# Fitting a helix to the mixed surface of TsaE

The site we are exploring on TsaE, a tRNA threonylcarbamoyladenosine biosynthesis protein from Gammaproteobacteria, mixes oily side chains with charged ones, most of them acidic. A binder has to cover the first kind without leaving the second stripped of water and unpaired. Our candidate is a helical minibinder of 90 residues. Every structure and outcome here is computed, and none is measured.

Target: MTQFVTLLEDEAATVALGKQMAGAMTPPLTVYLNGDLGAGKTTFSRGVIQHLGHQGAVKSPTYALVESYEIKGIDVFHFDLYRVADPEELEFMGIRDYFTPNSICLVEWPENGCGLIAEADLQIYISYKGEQRQISIEATTELGQKLVSKLK

Starting binder: MKKVENRENVFERLDELLKDIDKQLKEAYEEFKEKVKDAKEKLKKALKSGDEEEIKNRLRRLKFAALPFFIVVFMAFLDIKRFIEQVEAL

Structure prediction before any mutation:
């Protein structure tokens, strides 16, 4: 199974799906989060990061581009590349260094990092469906396929 | 196409930009201090243990703790540069 699609009734459903997926996540893992502003990318990421063990707020790092979490010896990196206009900005931050055997990377606005960030294991698309959201989770690697197969 | 809607508002736009930059830098610096302090404590423990793999791990994480502040400084510089370009286009 390479794809999972469902409707998310509200913000709580988006968080819950993030938590469900986090239960099966192990490094290395790269997740691309696709969707318009306000679609739920950060809400999903919060579910993942909090379920992995982070206690506290999770906000998108729109100005700093990356937020780092050390959780039970694993690095979790949350990227927001929305403001990135030029690849040289990513080279300055040494973005390739974040994609390691010990990291789980959650990348918002991945199209702005094309060619410099690791290839995704999961491509997640969140779109508006009226007042609800539709989420599509597509596996692009064998590791991603194992994760998607656990969603039922 | 960059468009300056009101040349008479240049100073108001500059004030708003500098206020936002000040806020971002202050927040980023406080986070930097907290995260580097934590990373330093953990590096001390690793050095005392003599575990070479853990020492390498803690050095790498010191980099991850420190770098975001400098990214914020860089982004603030770019915001200033873009503002100047907008004014020069008047």

Each mutant makes replacements in the incumbent, the best binder design so far.

## 1. K35A+R61A+I71R+D79E

Binder Lys35 forms a salt bridge with target Glu67, Arg61 with target Glu70 and Asp75, and Asp79 with target Arg83. Binder Ile71 rests on target Ala64, Leu65 and Met93. Against the incumbent, this mutant is predicted to lose heavily on binding. No reliable pose emerges. Removing salt bridges while pushing a charge into an oily patch plausibly costs too much.

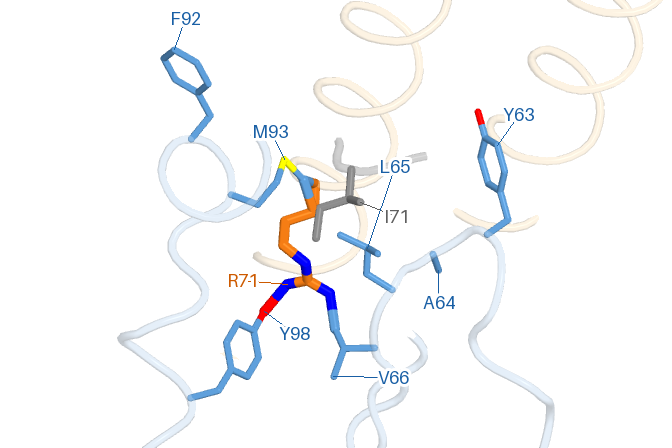
I71R near target Ala64, Leu65 and Met93, with the old side chain gray, the new one orange and target residues blue. Throughout, dashed lines are the polar contacts of just the one model drawn; only those that persist from model to model count as bonds in the text.

## 2. F70W

Binder Phe70 only grazes target Phe92. With F70W introduced, predicted affinity rises, making this the incumbent. Trp70 hydrogen-bonds to the backbone of target Phe92, and binder Met75 picks up target Met93. The indole NH, a donor that phenylalanine lacks, may explain the gain in this setting.

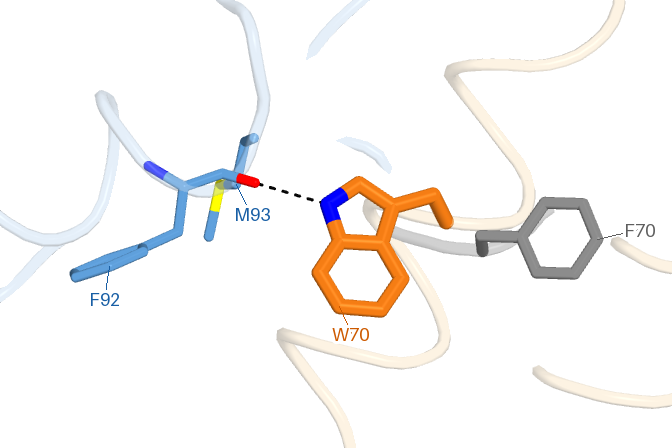
F70W beside target Phe92 and Met93.

## 3. Q24L+R58K+F64V+R82Y

Binder Gln24 touches target Tyr63, and Phe64 lies against target Phe77, Asp97 and Tyr98. Binder Arg58 and Arg82 pair with target Glu70 and Glu89, respectively. In this mutant, the modelled interaction is greatly weakened, and the binder cannot be placed with confidence. Losing an aromatic ring and a charge pair could both contribute.

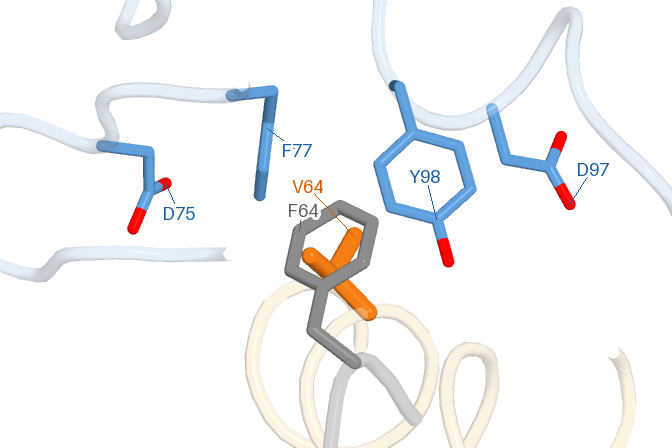
F64V near target Phe77, Asp97 and Tyr98.

## 4. P68N+F74Y

Binder Pro68 brushes target Tyr98, while Phe74 sits on target Phe92 and Met93. The predicted call is enhanced binding, so both replacements carry forward. Binder Asn68 hydrogen-bonds to target Ser68 and Tyr98, and Tyr74 adds contact with target Glu89. Binder Ile71 trades target Ala64 for Tyr98, though binder Lys35 loses its salt bridge. The new hydrogen bonds probably help, and removing proline may also ease the helix.

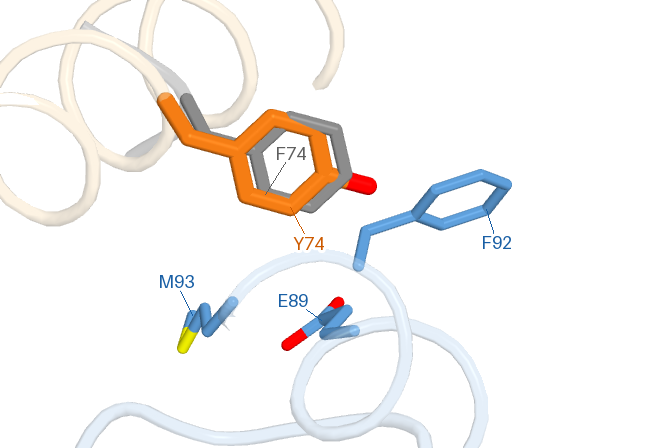
F74Y beside target Glu89, Phe92 and Met93.

## 5. Q24N

Binder Gln24 leans on target Tyr63 from the first helix. Q24N has an essentially neutral influence on computed binding, so the incumbent stays. The shorter amide still reaches the ring, suggesting that exact length matters little.

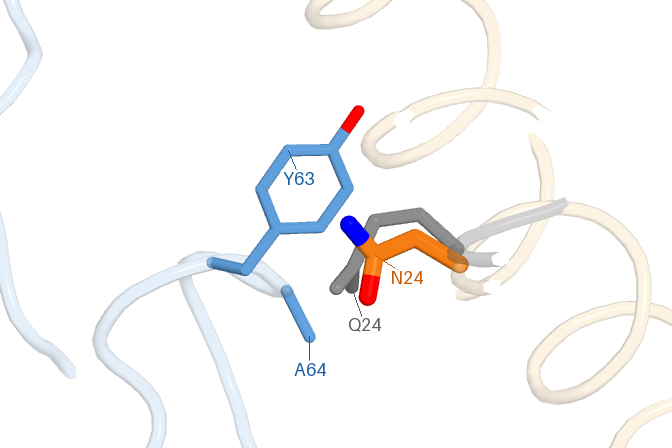
Q24N near target Tyr63 and Ala64.

## 6. E31K+R61Q+L67M+W70F

Binder Glu31 sits near a like charge, target Glu67, while Arg61 pairs with target Glu70 and Asp75. Binder Leu67 touches target Asp97 and Tyr98, and Trp70 bonds to the backbone of target Phe92. Modelled in complex, this mutant is seemingly a stronger binder, and it becomes the incumbent.

Binder Lys31 now forms a salt bridge with target Glu67. Gln61 touches target Glu70 and hydrogen-bonds to target Asp75, Met67 keeps leucine's partners, and Phe70 lies against target Phe92 and Met93. Binder Val72, Met75 and Ala76 also engage target Tyr63. Turning repulsion into attraction is an appealing explanation, but no replacement is tested alone.

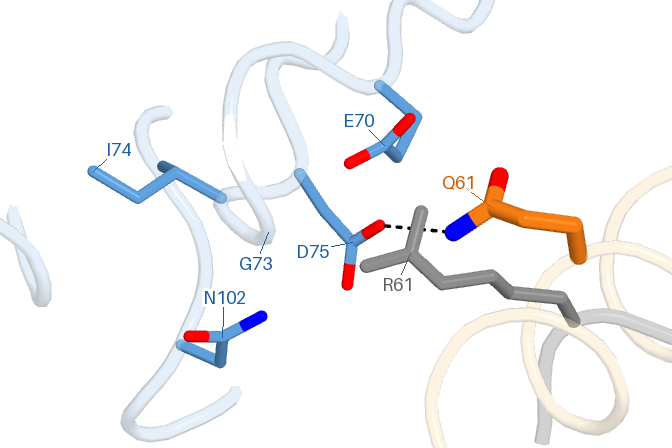
R61Q near target Glu70, Gly73 and Asp75.

## 7. K31N+R60M+I71T+L78I

Binder Lys31 pairs with target Glu67, and Arg60 with target Asp75. Binder Ile71 nestles among target Leu65, Met93 and Tyr98, while Leu78 touches target Glu89. Against the incumbent, this mutant is expected to lose by a wide margin. Both salt bridges vanish, Thr71 no longer reaches target Tyr98, and binder Asn68 loses its hydrogen bonds. New salt bridges from binder Lys35 and Lys42 apparently cannot compensate.

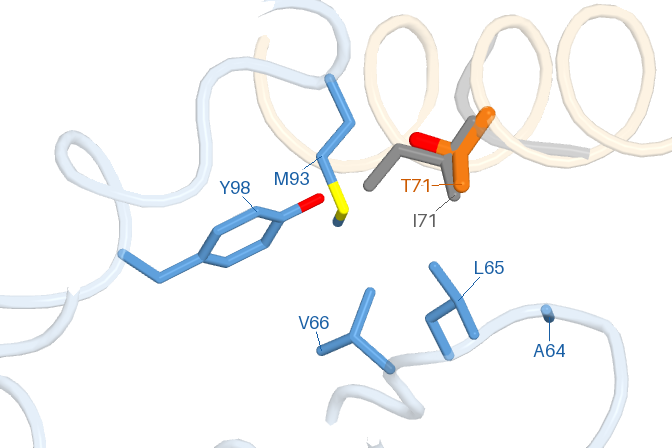
I71T among target Leu65, Met93 and Tyr98.

## 8. K31H+R58N+I71F+M75R

Binder Lys31 and Arg58 pair with target Glu67 and Glu70. Binder Ile71 and Met75 share target Leu65 and Met93, with Met75 also touching target Tyr63 and Arg83. With these replacements, predicted affinity falls sharply. Binder Arg75 lands near positively charged target Arg83, which loses its bridge to binder Asp79. Binder Asn58 disengages, Phe71 misses target Tyr98, and binder Asn68's hydrogen bonds disappear. Repulsion and a poorly fitting ring are plausible causes.

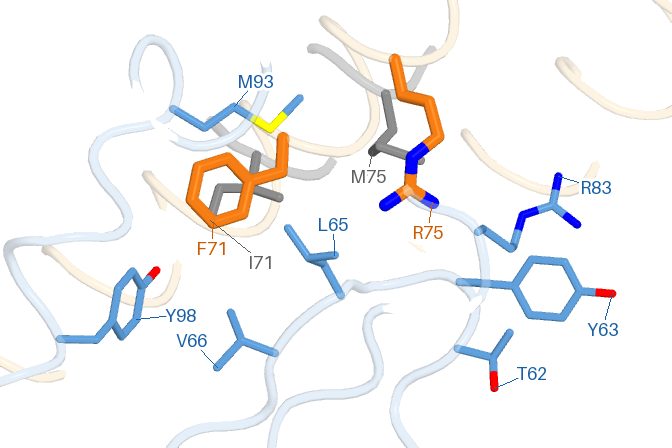
M75R and I71F near target Tyr63, Leu65, Arg83, Met93 and Tyr98.

## 9. Q24N+F64Y

Binder Gln24 contacts target Tyr63, and Phe64 meets target Phe77 and Tyr98. In this mutant, the computed interaction is preserved, and the incumbent stands. Both new residues keep the same partners, presumably because one remains an amide and the other an aromatic ring.

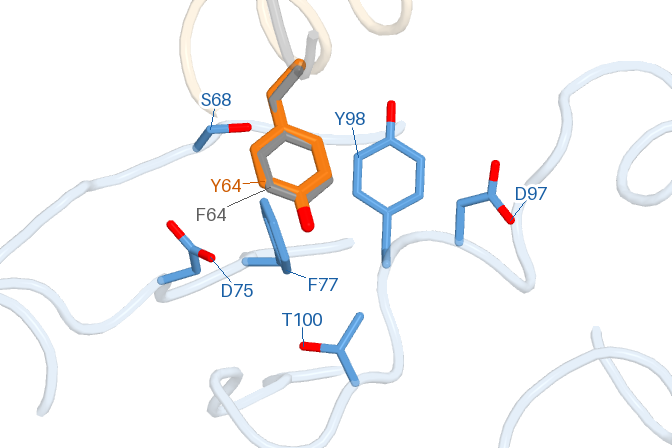
F64Y beside target Phe77 and Tyr98.

## 10. K35D+F64S+A76G+D79V

Binder Lys35 bonds to the backbone of target Ser68, and Phe64 covers target Phe77 and Tyr98. Binder Asp79 and the Ala76 backbone hydrogen-bond to target Tyr63, with Asp79 also bridging to target Arg83. The predicted call is greatly reduced binding, with no dependable pose to inspect. Possible causes include the missing ring, a new acid near an acidic strand, and a glycine that loosens the helix.

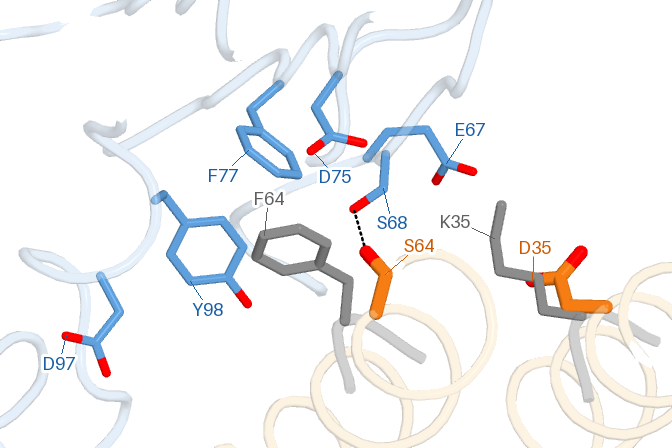
F64S and K35D near target Glu67, Ser68, Phe77 and Tyr98.

## 11. Q24E+D79Q

Binder Gln24 and Asp79 both touch target Tyr63, and Asp79 pairs with target Arg83. Together, the replacements have little influence on predicted binding and are not kept. Glu24 still touches the tyrosine, and Gln79 still hydrogen-bonds to it. The salt bridge is gone, which suggests it is dispensable here.

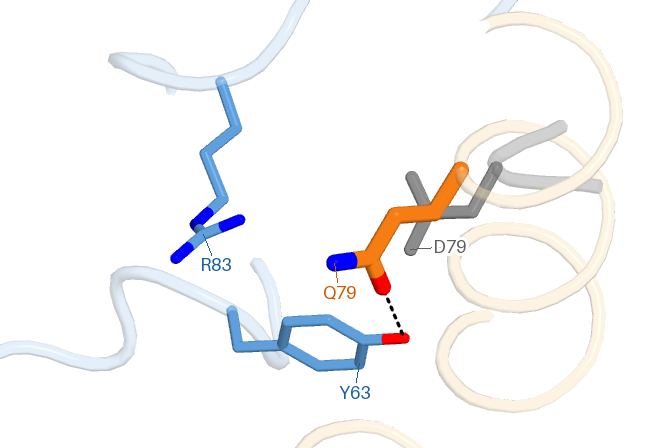
D79Q beside target Tyr63 and Arg83.

## 12. Y74H

Binder Tyr74 lies across target Glu89, Phe92 and Met93. Modelled in complex, Y74H is seemingly no different as a binder, leaving the incumbent in place. His74 hydrogen-bonds to the glutamate and stays against the other two, so a smaller ring appears sufficient.

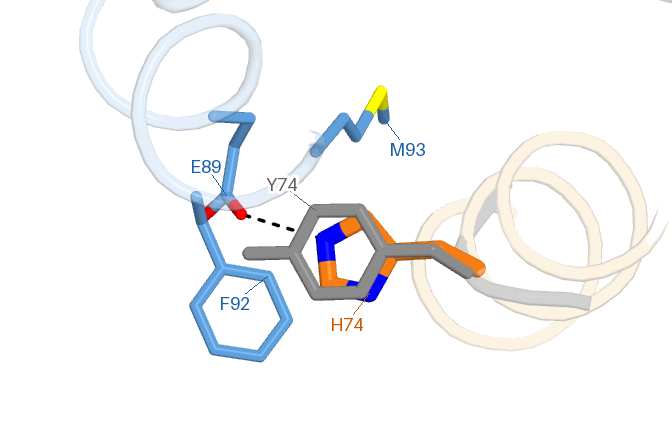
Y74H beside target Glu89, Phe92 and Met93.

## 13. R60K+L78I

Binder Arg60 pairs with target Asp75 and bonds to the backbone of target Gly73, while Leu78 meets target Glu89. This mutant is predicted to tie with the incumbent, which stays. Lys60 keeps the salt bridge without the backbone bond, and Ile78 keeps leucine's contact. Charge may be what counts at binder position 60.

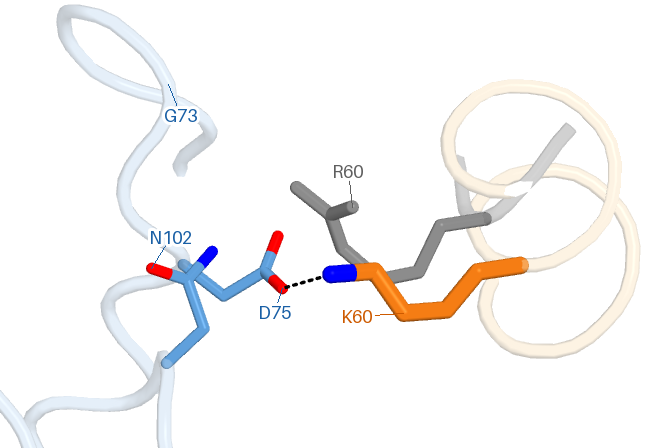
R60K near target Gly73, Asp75 and Asn102.

## 14. R58H+Q61R+N68Y+F70L

Binder Arg58 pairs with target Glu70, and Gln61 contacts target Glu70 and Asp75. Binder Asn68 bonds to target Ser68 and Tyr98, while Phe70 rests on target Phe92 and Met93. With these replacements, predicted affinity falls. Binder Arg61 regains its salt bridges, but His58 only skims target Glu70, Leu70 has no lasting contact, and Tyr68 swaps the hydrogen bonds for contact with target Ala64. Those losses seem to outweigh the restored charge pairs.

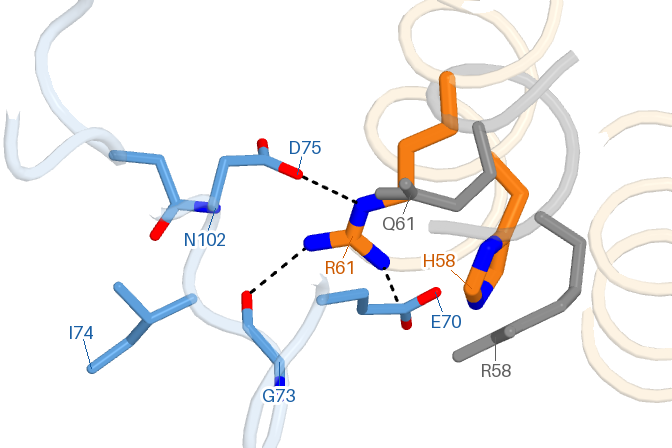
Q61R and R58H near target Glu70, Gly73 and Asp75.

## 15. Y74F

Binder Tyr74 contacts target Glu89, Phe92 and Met93, and Y74F removes only its hydroxyl. The modelled interaction is preserved, and the incumbent remains. Phe74 keeps the same partners, so the hydroxyl seems unimportant. This hints that P68N drives the gain in mutant 4, although the surrounding sequence differs.

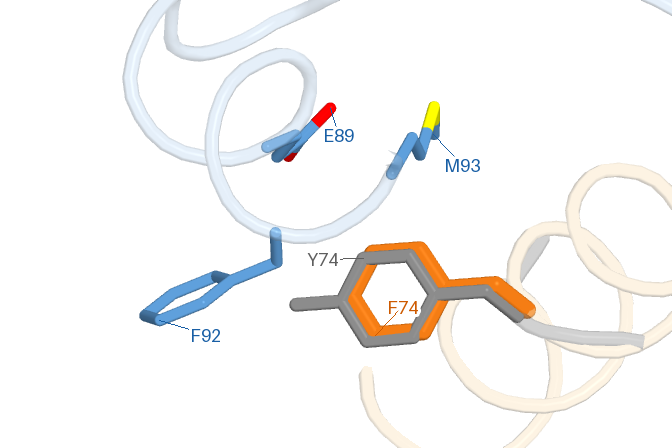
Y74F beside target Glu89, Phe92 and Met93.

## What TsaE asks of a binder

The best design overall is mutant 6, predicted to bind far better than the start, with a confidently modelled interface. It carries E31K+R61Q+L67M+P68N+F74Y, with position 70 back to phenylalanine.

Final binder: MKKVENRENVFERLDELLKDIDKQLKEAYEKFKEKVKDAKEKLKKALKSGDEEEIKNRLRQLKFAAMNFFIVVYMAFLDIKRFIEQVEAL

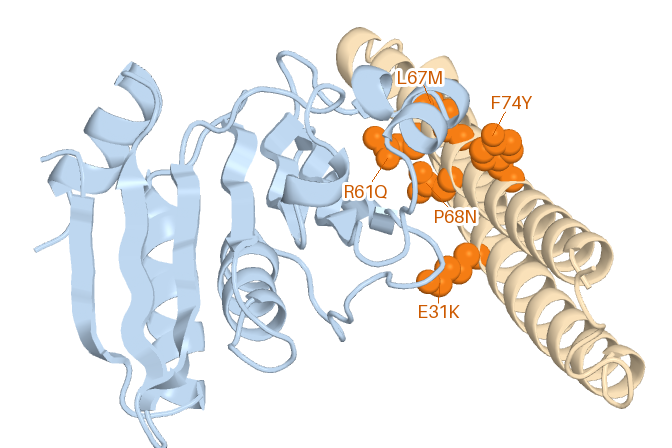
The whole final complex, with the target pale blue, the binder pale orange and side chains that differ from the start as orange spheres.

The predictions favor a hydrophobic face on the binder's second helix, with Ile71 and Met75 over target Leu65 and Met93, flanked by aromatic rings. Binder position 64 accepts Phe or Tyr, position 70 Phe or Trp depending on context, and position 74 Tyr, Phe or His.

Around that face, they favor binder Asn68 bonding to target Ser68 and Tyr98, and positive charges at binder positions 31, 58 and 60 opposite target Glu67, Glu70 and Asp75. Binder positions 24 and 79 tolerate polar alternatives that still reach target Tyr63.

The predictions disfavor arginine in the oily center, reshaping Ile71, shrinking Phe64 and removing several polar contacts at once. Those warnings come from combined replacements, so the cost of each alone remains uncertain.